Scientist: The surface this minibinder covers on HxsD, the His-Xaa-Ser system protein from Aeromonas, is a helical face with hydrophobic side chains flanked by charged ones, beside a loop bearing two phenylalanines.

The target sequence is: MYFLSVIMIVIIDPFFSKDAILRTCYGFAGNFNFEIQMKSGMYFITVAALDTTPIASDFEAEFKNALIDHELRVVIEEKTKVVKEALVCAALREAWSEPVDAK

The starting binder is: SSFKEEIKIKKKAGRVLKLVAAGEKNELVKELKSMSEDELKKVFALLSRSQLNQVLLQIIASEEKIPVVIYETLAEAKDRK

Co-folded model of the target and the binder:
Amino acid sequence: MYFLSVIMIVIIDPFFSKDAILRTCYGFAGNFNFEIQMKSGMYFITVAALDTTPIASDFEAEFKNALIDHELRVVIEEKTKVVKEALVCAALREAWSEPVDAK
Amino acid sequence: SSFKEEIKIKKKAGRVLKLVAAGEKNELVKELKSMSEDELKKVFALLSRSQLNQVLLQIIASEEKIPVVIYETLAEAKDRK
């Protein structure tokens, strides 16, 4: 067995969703293990390399950039989910009131 | 004209970057809300991926309600980088 390279990434901003963090970790999971702890409104993310691959010096920056991308997608999905649900409800209401009876 | 429009867009981009640098989250949101979708696309096209990330971080940290078009336009601009 060999040393695992381990770093800790601290996410201070409380507005990042747990979903965005999980999606980000999943995107890197092929080469790394992640442990996520939440303390005092901050996320502590322990990153351990699975094999002898060292953790690159720019890994934290790449992780944070990916996290920002995933949070953006989560926000868009949440906002459009409500709109999509409203549009489906409106379409169903229109279908129910279609003038089948007017024939 | 096209030249006057380009100057207008560059000035807006400069103001956005100035507000980001100053940490003026509420003023940043107000500035972005004042732009049309077309203006947003043009302004964001002038920003680097790192600068777009800074805009995003400040607007999601704000207490202001952010129209989804701003998020969608940010995502589109970032995808092009």

How do they meet?

Colleague: All the structures and outcomes here are computed, and none is measured. Binder helix 4 covers the target's F15, F16 and I68 and reaches L72, while helix 5 lies along target L72, V75, I76 and K79. Binder R49 and K78 form salt bridges with target D69. Each design is made from, and compared with, the incumbent, the best so far.

Scientist: What does I60E do, in helix 4?

Colleague: It is far inferior by the score. Binder I60 rests against target F15, and with glutamate there is no reliable pose. Replacing a hydrophobic contact with a negative charge near target E71 is a plausible cause.

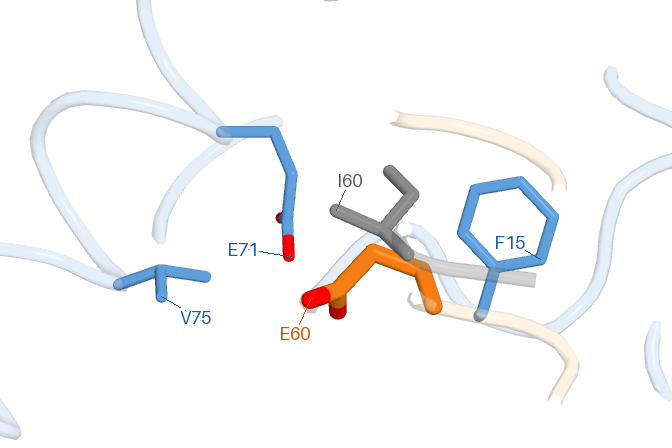
I60E near target F15, E71 and V75, with the old side chain gray, the new one orange and target residues blue. Each close-up shows one of several predicted models, with close polar atoms joined by dashes; only those that persist from model to model count as bonds in the text.

Scientist: And N53T/V68W?

Colleague: That design is also far inferior. Binder N53 in helix 4 touches target I68, and binder V68 in helix 5 touches target K79. The variant cannot be placed confidently, and either the branched threonine or the bulky tryptophan could be responsible.

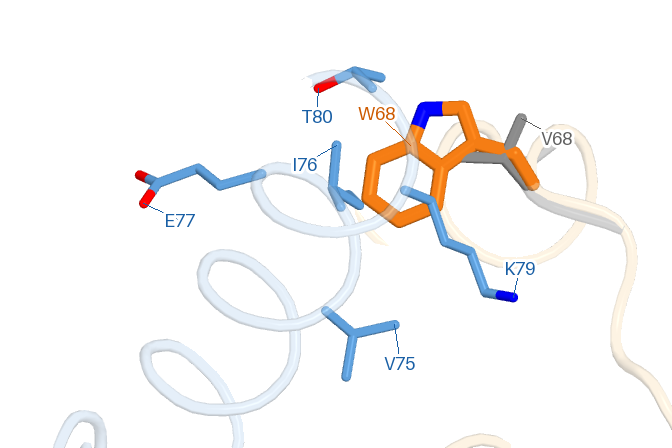
V68W laid onto the earlier pose, with target V75, I76, K79 and T80.

Scientist: How does L56F fare?

Colleague: It is superior by the score and becomes the incumbent. In helix 4, phenylalanine keeps leucine's contacts with target I68 and L72 and adds E71, although binder L57 loses target F15. The broader ring probably covers this part of the target helix more fully.

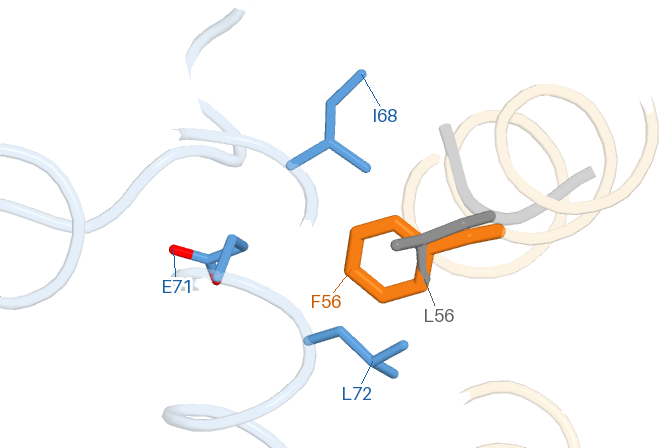
L56F with target I68, E71 and L72.

Scientist: What about Y71L/A75Y, in helix 5?

Colleague: By the score, the pair is inferior. Binder Y75 reaches beyond alanine's partner, target L72, to R73 and I76, and binder N53 and L74 gain contacts too. But leucine at 71 loses tyrosine's contact with target V75. That loss may outweigh the gains, though the changes are not separated.

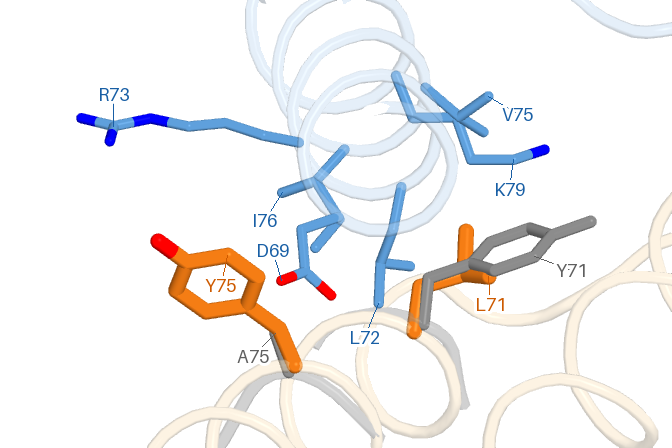
Y71L/A75Y with target L72, R73, V75, I76 and K79.

Scientist: And N53L/A75Y?

Colleague: This one is far inferior. No dependable pose shows what replaces the contacts of binder N53 with target I68 and binder A75 with target L72. The previous design retains a pose with A75Y, so suspicion falls on N53L, without proof.

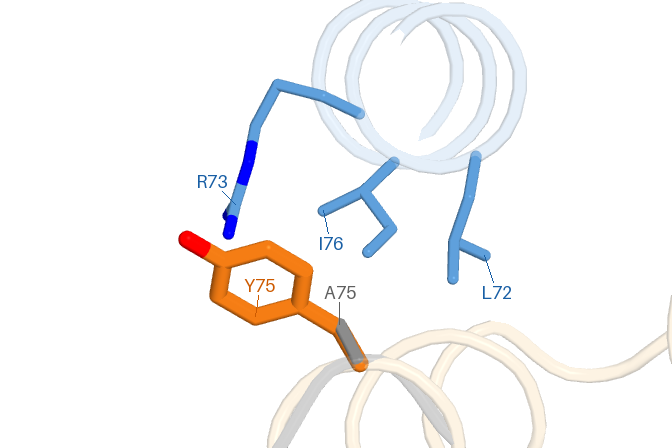
A75Y laid onto the earlier pose, with target L72, R73 and I76.

Scientist: What happens with I60K?

Colleague: It is about level by the score, so the incumbent stays. Lysine keeps isoleucine's contact with target F15, hydrogen-bonds to that residue's backbone, reaches V75 and forms a salt bridge with E71. Binder L57 regains target F15 as binder A61 loses it. The cost of partly burying a charge may offset the added interactions.

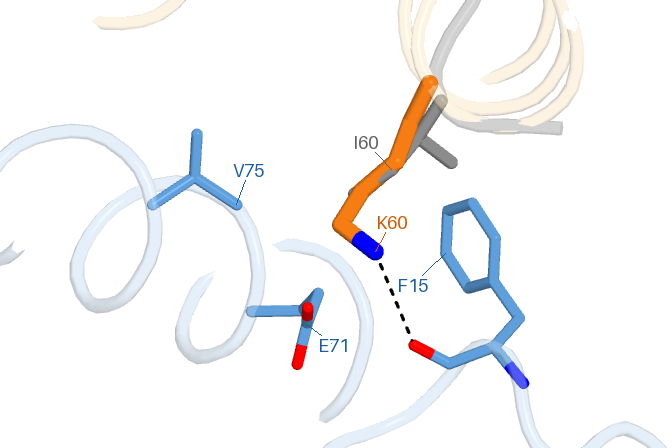
I60K with target F15, E71 and V75.

Scientist: How about Y71V?

Colleague: The score makes it inferior. Valine touches the same target residues as tyrosine, L72, V75, I76 and K79, but presumably covers them less completely than a large ring does.

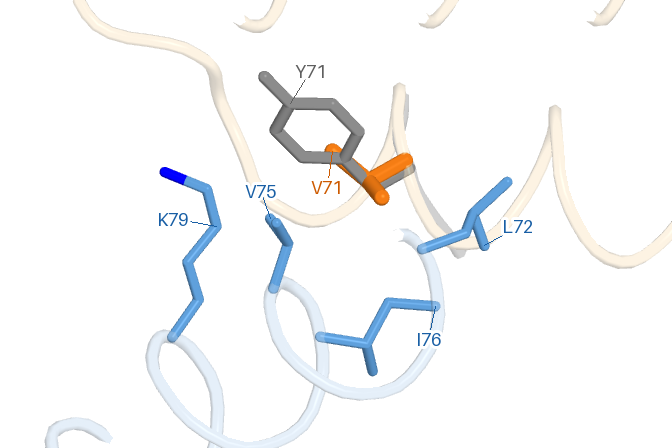
Y71V with target L72, V75, I76 and K79.

Scientist: What comes of F56E/E72V?

Colleague: A far inferior design, in a different pose. Binder position 56 leaves target I68, E71 and L72 for a salt bridge with K18, and binder position 72 trades target I76 for Y26. A carboxylate probably suits the ring's hydrophobic site poorly, though both changes may contribute.

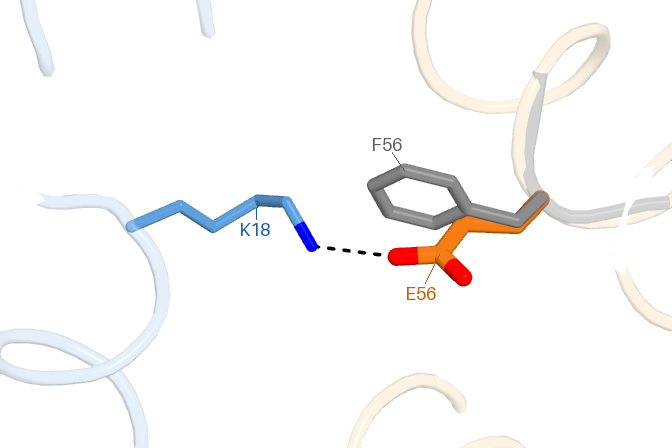
F56E with target K18, the old binder laid onto the new pose.

Scientist: And Q51H/A61S, both in helix 4?

Colleague: They leave the score about unchanged and are not kept. Binder position 51 has no stable contact either way. Serine at 61 touches target F15 as alanine does, and binder L57 regains that ring, so a small polar residue seems tolerable here.

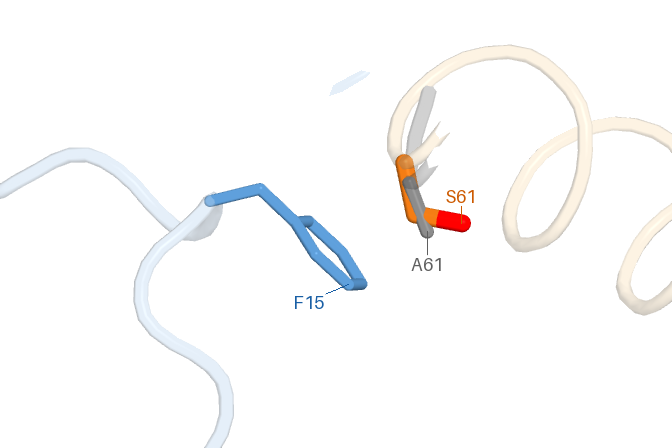
A61S with target F15.

Scientist: Where does F56M/A61M fall?

Colleague: It is inferior to the incumbent. Binder M56 still meets target I68, E71 and L72, and binder M61 still meets target F15. Despite gains elsewhere, binder R49 loses its salt bridge to target D69, and binder K78 leaves target L72. Those losses, or swapping a rigid ring for a flexible chain, might explain it.

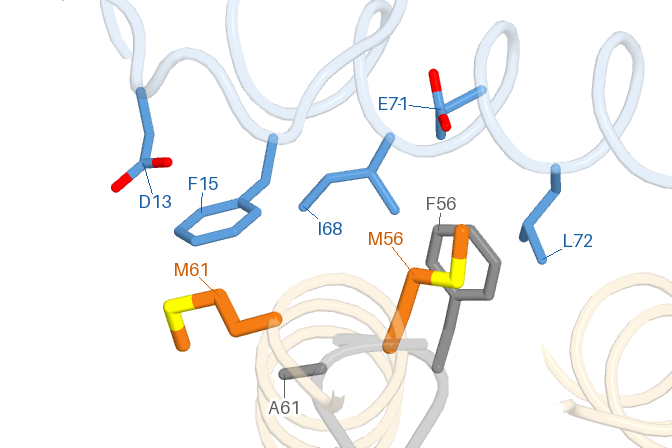
F56M/A61M with target D13, F15, I68, E71 and L72.

Scientist: And N53H/F56M?

Colleague: Far inferior by the score. Both binder positions touch target I68 in the incumbent, but this variant has no trustworthy pose. F56M does less harm in its previous pairing, which hints that histidine fits poorly at 53.

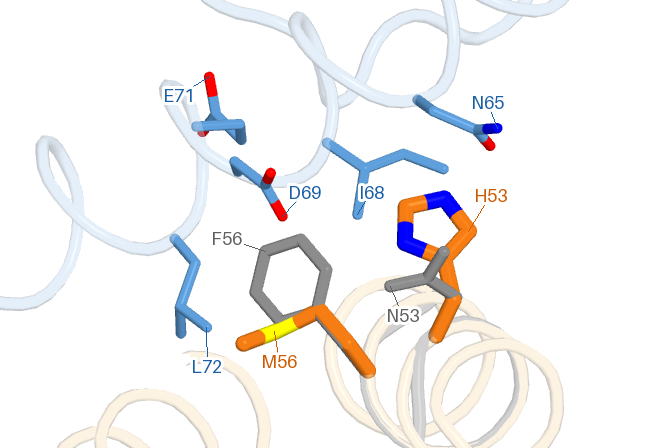
N53H/F56M laid onto the earlier pose, with target N65, I68, D69, E71 and L72.

Scientist: What does F56L/I60S give?

Colleague: It too is far inferior, and its placement is uncertain. Leucine reverses the earlier gain at 56, while serine removes the hydrophobic side chain against target F15. Since the starting binder has a pose with L56, I60S probably accounts for the further damage.

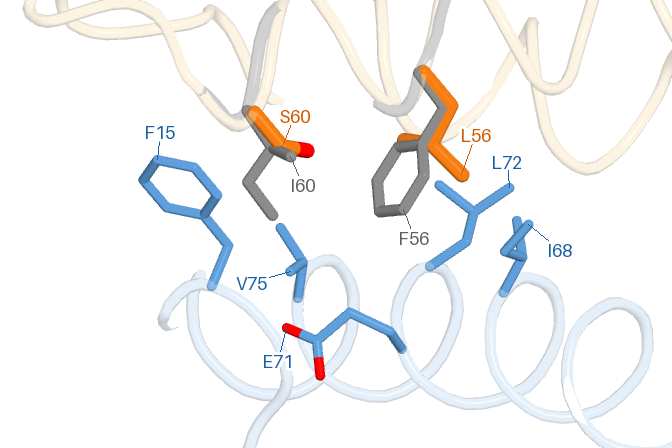
F56L/I60S laid onto the earlier pose, with target F15, I68, E71 and L72.

Scientist: How does N53E/L74I compare?

Colleague: The score rates it far inferior. Binder E53 still touches target I68 but brings a negative charge close to target D69, so repulsion is a likely cause. Binder L57 also loses target I68, and binder K78 loses target L72. Position 74, in binder helix 5, only grazes target L72 with either side chain.

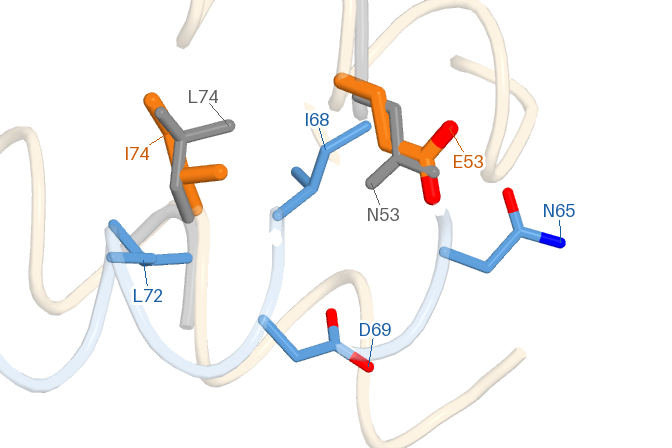
N53E/L74I with target N65, I68, D69 and L72.

Scientist: What about R49K/V68S?

Colleague: That pair is far inferior. Lysine at 49 keeps the charge but loses the salt bridge to target D69, perhaps lacking arginine's reach and forked tip. Binder S68 still touches target K79, with less hydrophobic surface than valine. Either change could matter.

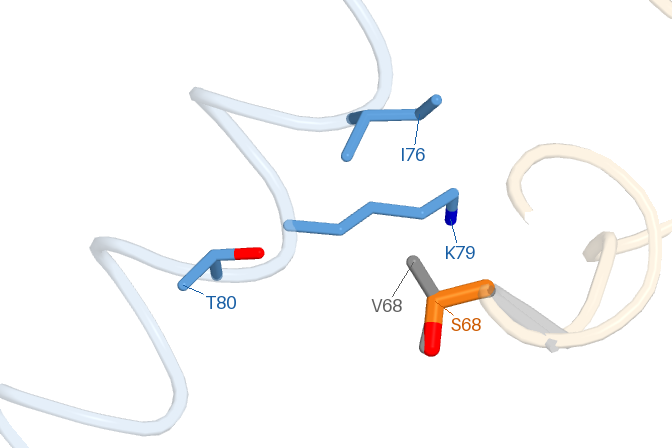
V68S with target I76, K79 and T80.

Scientist: And F56Y/I66V?

Colleague: It comes out inferior by the score. Tyrosine keeps the ring's contacts and adds a hydrogen bond to target E71. However, binder loop residue 66 loses its backbone hydrogen bond to target K79, and binder R49 trades its bridge with target D69 for a contact with N65. The gains apparently fail to compensate.

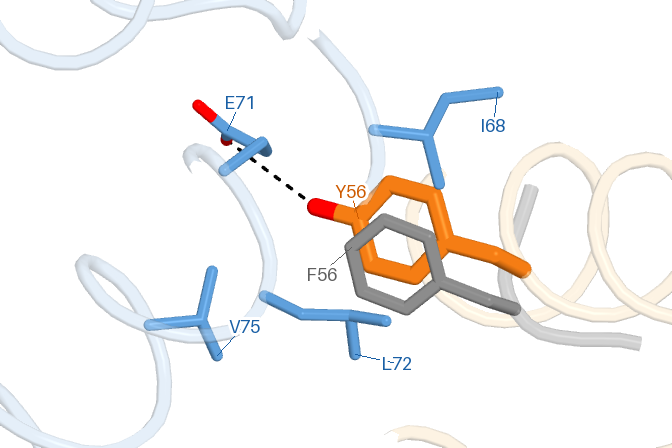
F56Y with target I68, E71, L72 and V75.

Scientist: What does F56W do alone?

Colleague: It is far inferior, with no convincing pose. Tryptophan may be too large, or the wrong shape, for the space phenylalanine occupies among target I68, E71 and L72.

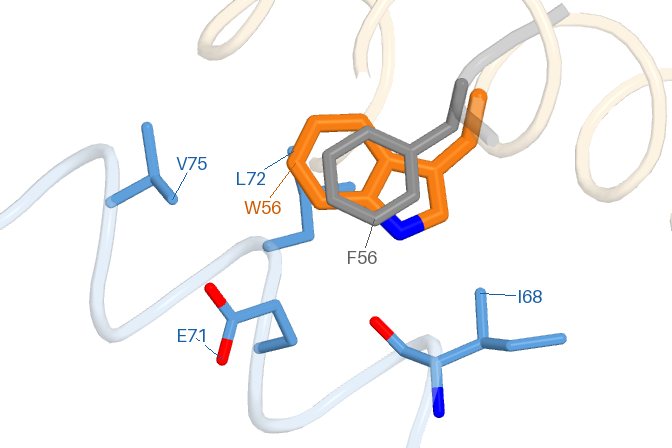
F56W with target I68, E71, L72 and V75.

Scientist: How does K65D/L74I fare?

Colleague: Superior by the score, it becomes the incumbent. Binder K65, in the loop, has no lasting contact, whereas aspartate forms a salt bridge with target K79. Binder position 74 still only brushes target L72, which binder K78 leaves, and binder V68 gains target I76. The new charge pair is the likelier explanation, but is not isolated.

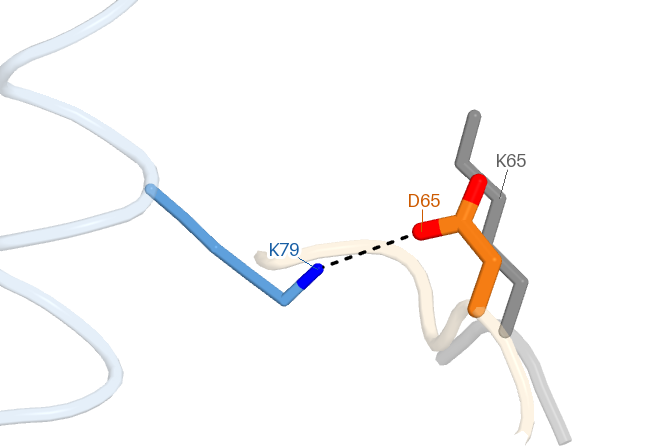
K65D with target K79.

Scientist: And E63R, in the same loop?

Colleague: It roughly ties by the score and is not carried forward. Arginine lies against target F15, which glutamate hardly reaches, but the contact seems to add little.

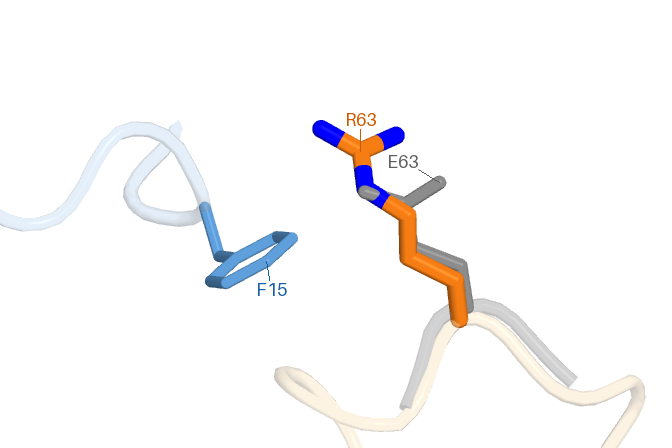
E63R with target F15.

Scientist: What about V29A/I60K?

Colleague: This design is superior by the score and takes over as incumbent. Where isoleucine touches only target F15, lysine again adds the backbone hydrogen bond, the V75 contact and the E71 salt bridge, and binder L57 regains target F15. Position 29, in binder helix 2, makes no consistent contact before or after. I60K alone is level in the earlier design, so the gain could reflect V29A or the presence of K65D/L74I. The contacts do not settle it.

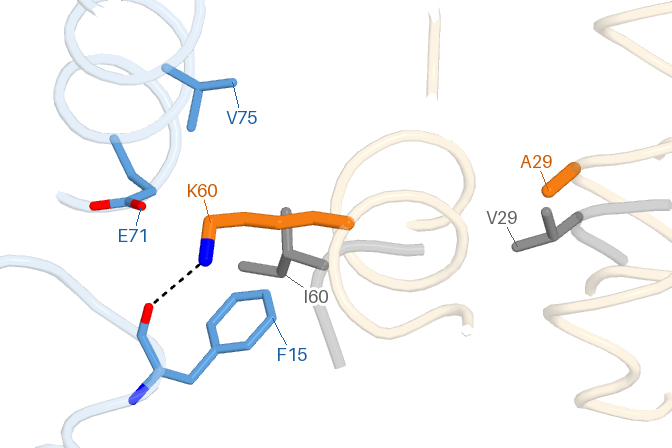
V29A/I60K with target F15, E71 and V75.

Scientist: Which design is best overall?

Colleague: That one, carrying V29A/L56F/I60K/K65D/L74I. It is far superior to the start by the score, with a confidently predicted interface.

Its sequence is: SSFKEEIKIKKKAGRVLKLVAAGEKNELAKELKSMSEDELKKVFALLSRSQLNQVFLQIKASEEDIPVVIYETIAEAKDRK

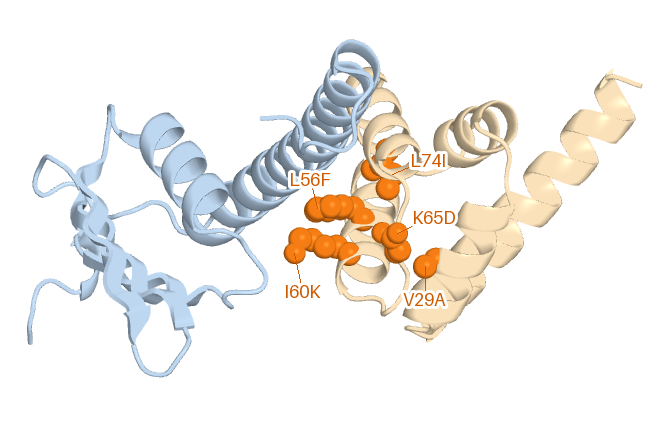
The final complex, target pale blue and binder pale orange, with side chains that differ from the start as orange spheres.

Scientist: So what does this target want from a binder?

Colleague: The predictions favor a hydrophobic center with matching charges around it. Binder F56 covers target I68, E71, L72 and V75, and ranks above both leucine and tryptophan. Binder L57 meets target F15, F16 and I68, while binder Y71 lays its ring along the target helix. Position 60 suits isoleucine or lysine, both offering hydrocarbon to target F15. Around these, the favored design pairs binder R49 and K78 with target D69, binder K60 with target E71, and binder D65 and the I66 backbone with target K79.

The predictions argue against glutamate at binder positions 53, 56 and 60, and against small side chains at 60 and 71. They also favor keeping binder R49, N53 and V68, though that evidence comes only from paired changes. Extra contacts alone do not ensure better predicted binding.